A tryptophan lies among the charged side chains of a helix in the CRISPR-associated endoribonuclease Cas2 from Verrucomicrobiae. This helix and the acidic loop that follows it form most of the site addressed here by a nanobody. All structures and effects on binding are computed, and none has been measured.

The target sequence is: MLRLIAYDIAAPRRLARFAAVCQDFGVRVQKSLFECWLEQDAFDRLWDRLLAEMDGEEDSLIAYTLDQSAATKRRQAGTKAHLTDPVHLYVV

The starting nanobody is: EVQLVESGGGLVQAGGSLRLSCAASGFTISDFVTTWYRQAPGKEREWVAAIGRTGYIRYADSVKGRFTISRDNSKNTVYLQMNSLKPEDTAVYYCNVKSYSDDYGLLYYWGQGTQVTVSS

Residues are numbered sequentially along each chain, not by an antibody scheme. Every mutation is made in the nanobody, on the best design so far.

## Tyr100 to Trp

Tyr100, in CDR3, rests against target Trp47. As a result of its mutation to Trp, predicted affinity increases, and the change is kept. The indole meets the same partner, probably with a broader nonpolar surface, although the salt bridge from nanobody Arg45 to target Asp55 is lost.

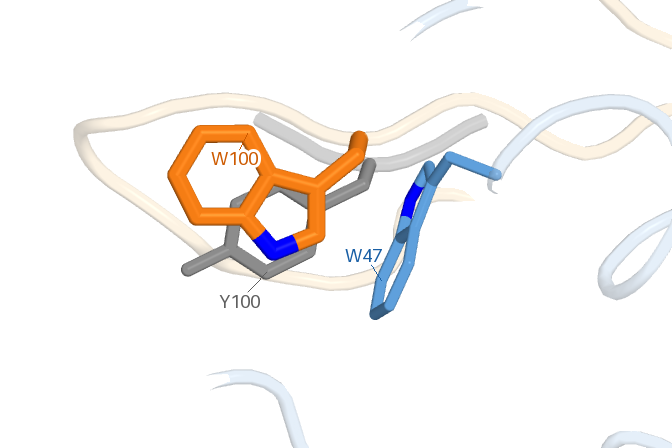
Tyr100 to Trp beside target Trp47, with the old side chain gray, the new one orange and target residues blue. Only one of the repeated predictions is pictured each time, with dashes for its possible hydrogen bonds; only those that persist from model to model count as bonds in the text.

## Thr54 to Ser

Thr54, in CDR2, only grazes target Asp48 at this stage. What the Ser variant does to predicted binding is reduce it. No reliable pose emerges, so any explanation is tentative, but the branched shape of threonine may help steady the loop.

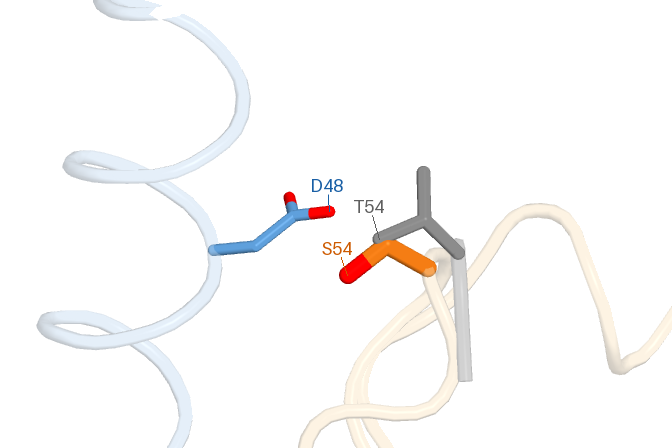
Thr54 to Ser, with target Asp48.

## Lys98 to Leu

Lys98, in CDR3, hydrogen-bonds to the backbone of target Leu51 and lies against Met54. The sequence containing Leu here is predicted to bind far more loosely. It cannot be placed with confidence. Backbone carbonyls at the end of a helix suit a positively charged donor, which leucine cannot supply.

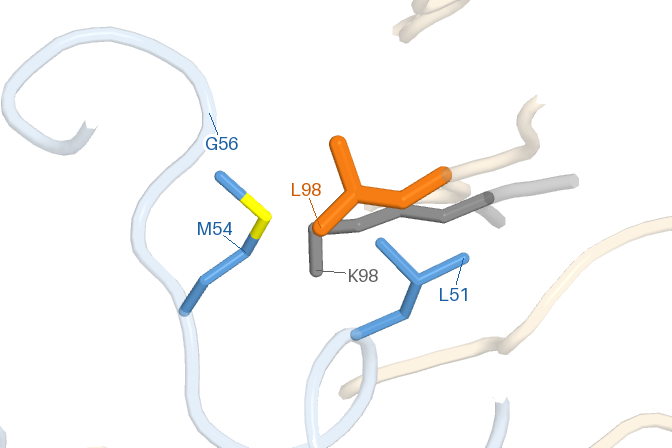
Lys98 to Leu, with target Leu51, Met54 and Gly56.

## Tyr56 to Trp

Tyr56, in CDR2, leans on target Arg49 and Ala52. The Trp mutant should bind less avidly than the best design so far. It adds a contact with target Asp48, but nanobody Val33, Ala50 and Arg58 each lose packing on the helix, suggesting that the larger ring displaces its neighbours.

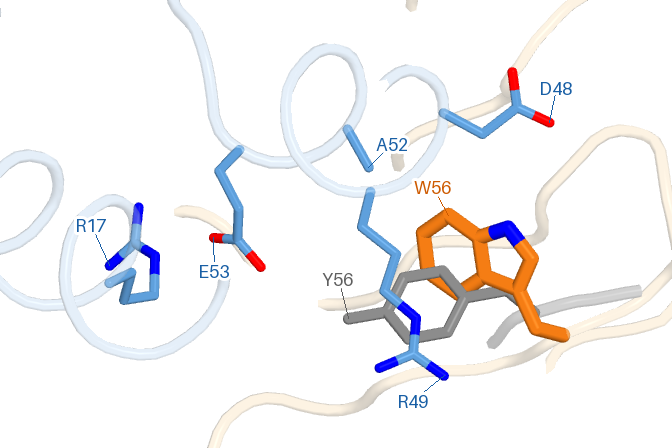
Tyr56 to Trp, with target Arg17, Asp48, Arg49, Ala52 and Glu53.

## Leu106 to Gln

Leu106, in CDR3, brushes target Leu51 and Gly56. With its mutation to Gln, computed affinity holds, and the leucine stays. Glutamine makes no lasting contact, while nanobody Thr54 gains packing on target Asp44 and Asp48. The leucine's light contacts seem dispensable.

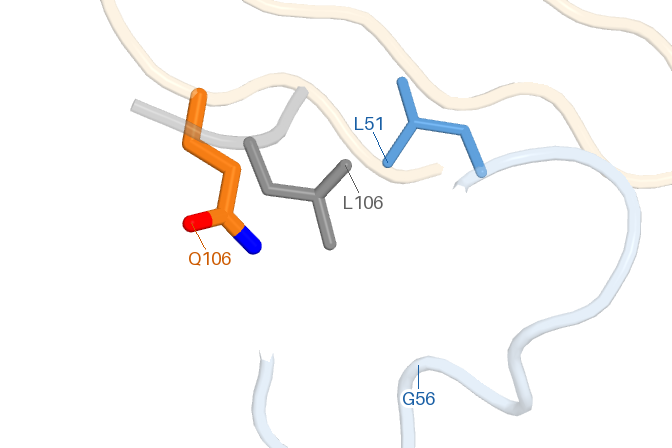
Leu106 to Gln, with target Leu51 and Gly56.

## Tyr108 to Asn

Tyr108, in CDR3, lies against target Glu57. The Asn variant improves predicted binding and is carried forward. Its amide hydrogen-bonds to Glu57, and the bridge from nanobody Arg45 to target Asp55 returns. A small polar group probably suits this acidic loop better than a ring.

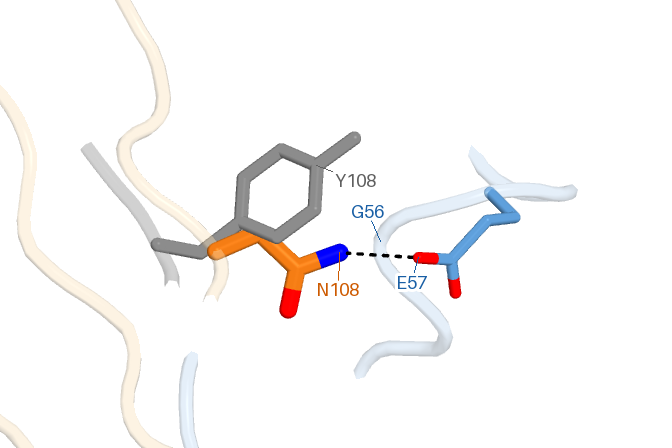
Tyr108 to Asn, with target Gly56 and Glu57.

## Thr54 to Glu

Thr54 now contacts target Asp44, Arg45 and Asp48, hydrogen-bonding to the last through both side chain and backbone. The sequence containing Glu here is expected to bind more loosely. Glutamate merely skims target Arg45, and nanobody Arg53 loses its backbone bond to Asp48. A longer, negative side chain is plausibly unwelcome beside the aspartates.

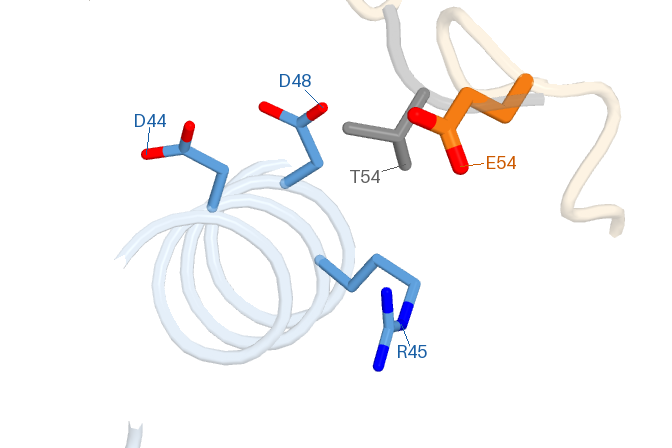
Thr54 to Glu, with target Asp44, Arg45 and Asp48.

## Tyr104 to Thr

Tyr104, in CDR3, has no persistent contact with the target. The Thr mutant should bind about as well as the best design so far, and it is not adopted. Threonine makes no steady contact either. Nanobody Thr54 loses its bonds to target Asp48 and nanobody Tyr37 gains one to the backbone of target Met54, with no evident net effect.

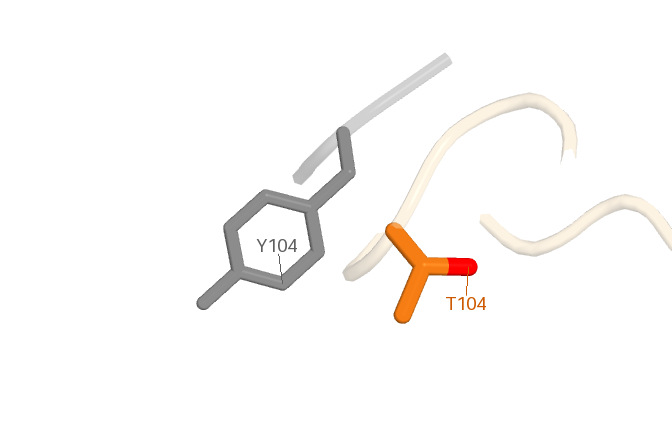
Tyr104 to Thr, with no target residue near enough to draw.

## Asn108 to Phe

Asn108 hydrogen-bonds to target Glu57. As a result of its mutation to Phe, modelled affinity decreases. The ring packs against target Gly56 and Glu57 but offers no hydrogen bond. Like the original tyrosine, it seems a poor match for the charged loop.

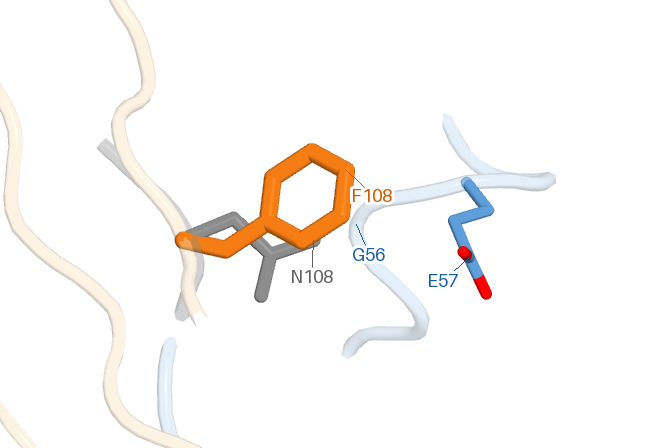
Asn108 to Phe, with target Gly56 and Glu57.

## Asp102 to Tyr

Asp102, in CDR3, makes no steady contact with the target. The effect of the Tyr variant is to improve predicted binding, and it becomes the best design so far. Tyrosine also stays clear of the target. Nanobody Tyr37 gains a bond to the target Met54 backbone and Thr54 loses its bonds to target Asp48, but the same exchange accompanied Tyr104 to Thr without benefit. The contacts therefore do not explain the gain, though removing a negative charge may help at an acidic site.

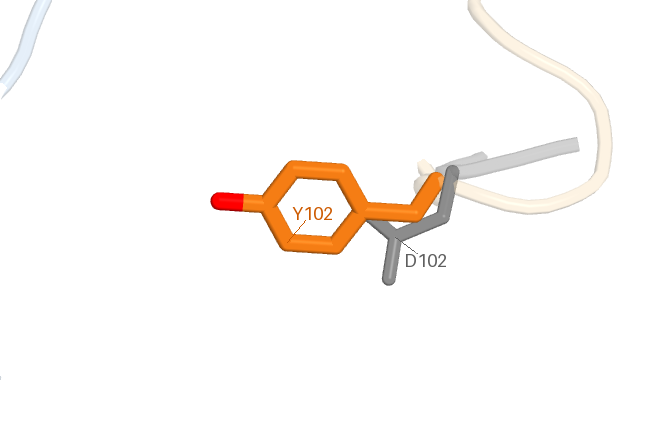
Asp102 to Tyr, with no target residue near enough to draw.

## Tyr56 to Lys

Tyr56 rests on target Arg49. The sequence containing Lys in its place is predicted to bind much more loosely. No dependable pose is found. Lysine gives up the ring and probably brings positive charge toward the target's arginines. Together with the Trp result, this suggests a preference for an aromatic residue of moderate size.

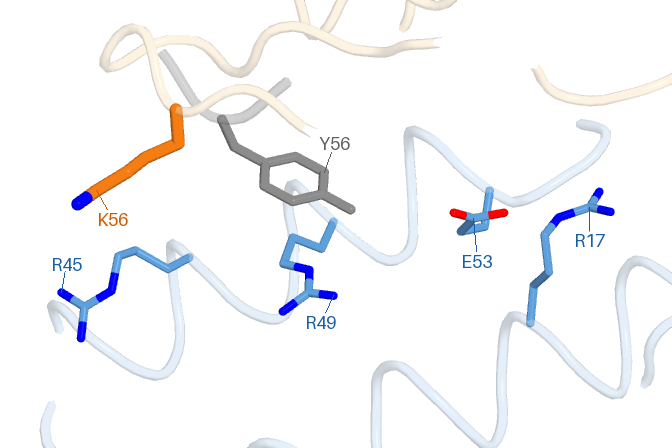
Tyr56 to Lys, with target Arg17, Arg45, Arg49 and Glu53.

## Asn108 to Asp

Asn108 retains its hydrogen bond to target Glu57. The Asp mutant should bind essentially as the best design so far does, so Asn remains. Aspartate only grazes target Gly56, and the bonds from nanobody Tyr37 to target Met54 and from Lys98 to target Leu51 disappear. Small size and polarity may thus matter more here than the bond to Glu57.

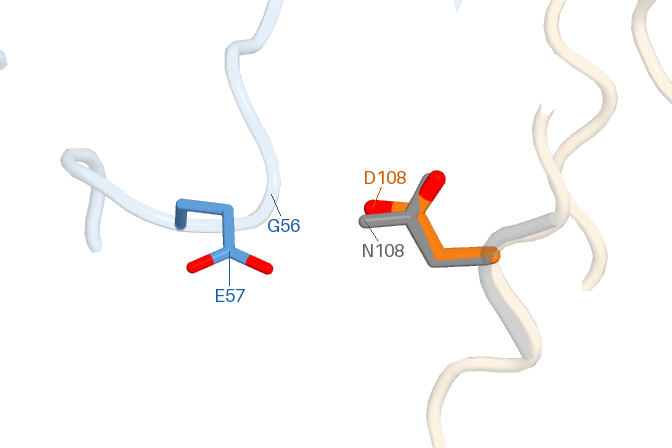
Asn108 to Asp, with target Gly56 and Glu57.

## Leu106 to Tyr

Leu106 is still in light contact with target Leu51 and Gly56. On its mutation to Tyr, predicted affinity falls. The ring just skims target Met54 and Gly56, and the contacts give no clear cause. Since glutamine is tolerated, bulk is a likelier problem than polarity.

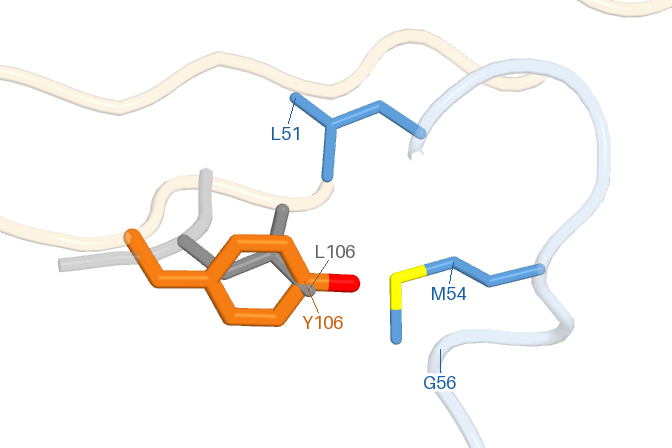
Leu106 to Tyr, with target Leu51, Met54 and Gly56.

## Tyr104 to Asp

Tyr104 remains without a steady partner on the target. What the Asp variant does to computed binding is essentially nothing, and Tyr is retained. No contacts change. Any benefit of removing the charge at position 102 is therefore unlikely to reflect net charge alone.

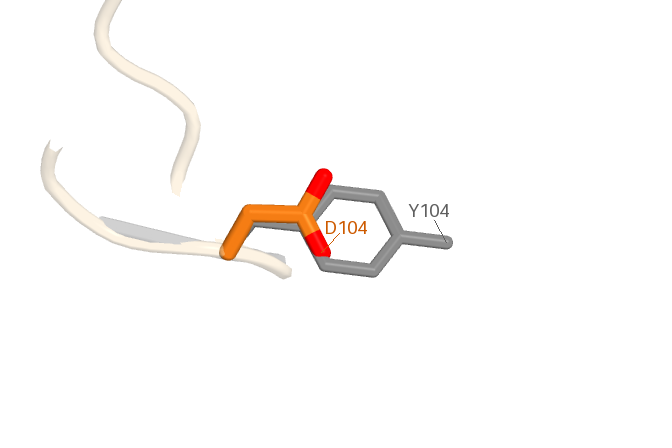
Tyr104 to Asp, with no target residue near enough to draw.

## Arg53 to Lys

Arg53, in CDR2, packs against target Asp48 and forms a salt bridge with it. The sequence containing Lys here is predicted to bind with unchanged tightness, and Arg stays. The bridge gives way to a backbone hydrogen bond, and nanobody Thr54 regains its own bonds to Asp48, which may compensate.

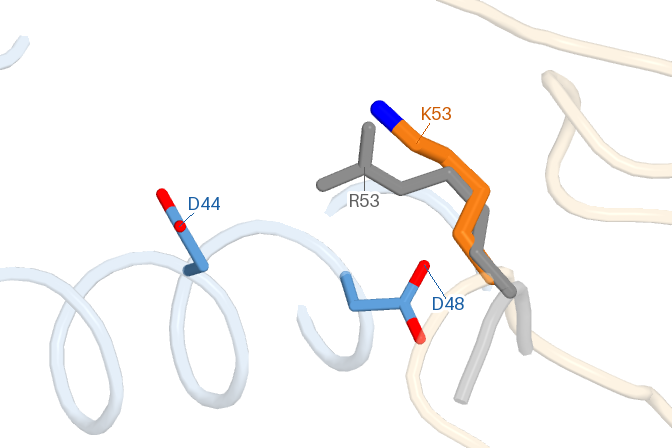
Arg53 to Lys, with target Asp44 and Asp48.

## Arg58 to Tyr

Arg58, in CDR2, forms a salt bridge with target Glu53 while lying against the like-charged target Arg17. The Tyr mutant should bind less avidly than the best design so far. The ring settles on target Arg49, which nanobody Tyr56 no longer touches, and the bridges to target Glu53 and Asp55 are lost. Pairing with Glu53 apparently outweighs any repulsion from Arg17.

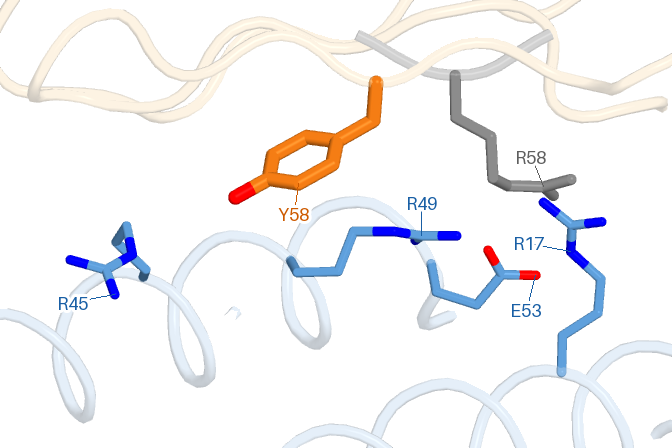
Arg58 to Tyr, with target Arg17, Arg45, Arg49 and Glu53.

## Lys98 to Trp

Lys98 now hydrogen-bonds to the backbone of target Leu51 and Met54 and packs against the latter. As a result of its mutation to Trp, predicted affinity drops sharply. As with leucine, no trustworthy pose is obtained, consistent with a need for a slender, charged donor at the helix end.

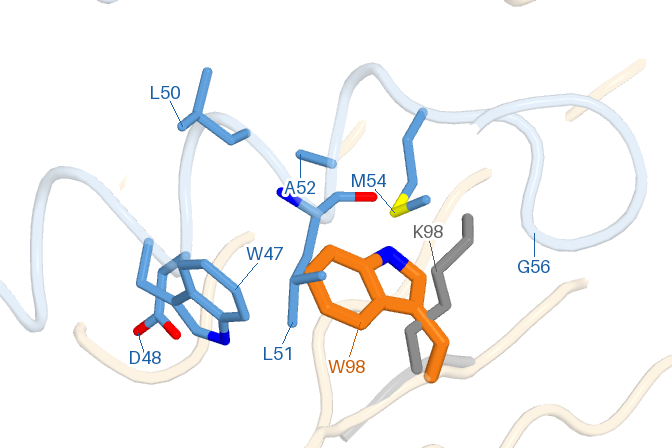
Lys98 to Trp, laid onto the earlier design's pose, with target residues including Trp47, Leu51 and Met54.

## Thr35 to Tyr

Thr35, in CDR1, makes glancing contact with target Ala52. The Tyr variant greatly reduces predicted binding. Its pose is unresolved, but the helix lies close against the nanobody here and probably leaves no room for a ring.

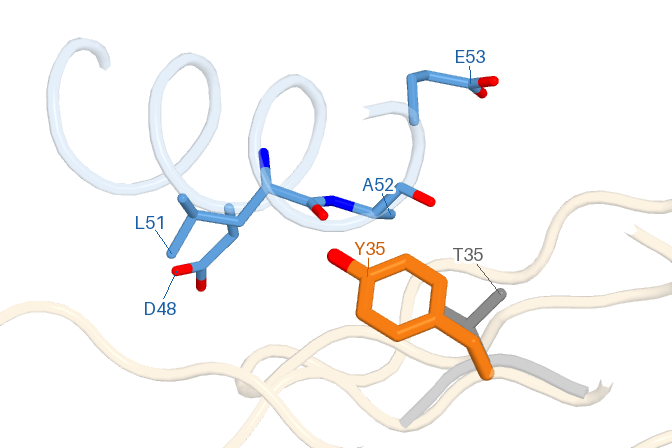
Thr35 to Tyr, laid onto the earlier design's pose, with target Asp48, Leu51, Ala52 and Glu53.

## What the site favors

The best design overall carries Tyr100 to Trp, Tyr108 to Asn and Asp102 to Tyr. It is predicted to bind far better than the starting nanobody, with moderate confidence in the modelled interface.

Its sequence is: EVQLVESGGGLVQAGGSLRLSCAASGFTISDFVTTWYRQAPGKEREWVAAIGRTGYIRYADSVKGRFTISRDNSKNTVYLQMNSLKPEDTAVYYCNVKSWSYDYGLLNYWGQGTQVTVSS

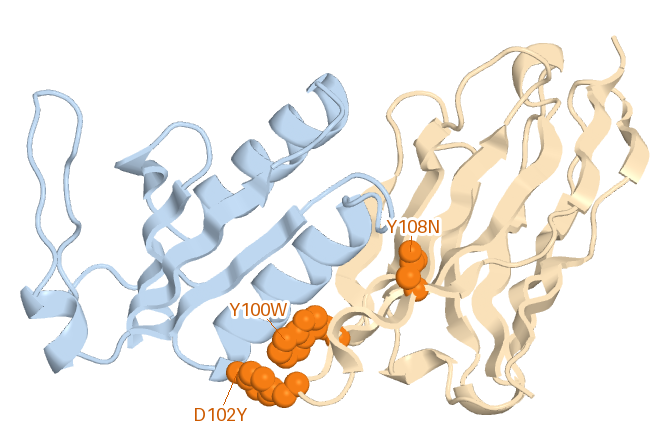
The final complex, with the target pale blue, the nanobody pale orange and side chains that differ from the start as orange spheres.

The predictions favor a binder that holds the helix along its length and at its end. Nanobody Lys98 bonds to the backbone of target Leu51 and Met54, Trp100 provides a broad ring against target Trp47, Tyr56 rests on target Arg49, and Arg58 pairs with target Glu53. Either Arg or Lys serves at nanobody position 53, facing target Asp48, and Thr is preferred next to it at 54. Nanobody Val33, Tyr37, Arg45, Trp47 and Trp110 also contribute contacts, though none is tested by mutation.

Beside the acidic loop, the predictions favor a small polar residue at nanobody position 108. Tyr is preferred to Asp at 102 for reasons that remain unclear, while 104 tolerates both substitutions tried. They disfavor aromatic rings at 35, 58, 106 and 108, Ser or Glu at 54, Trp or Lys at 56, and a hydrophobic replacement for Lys98.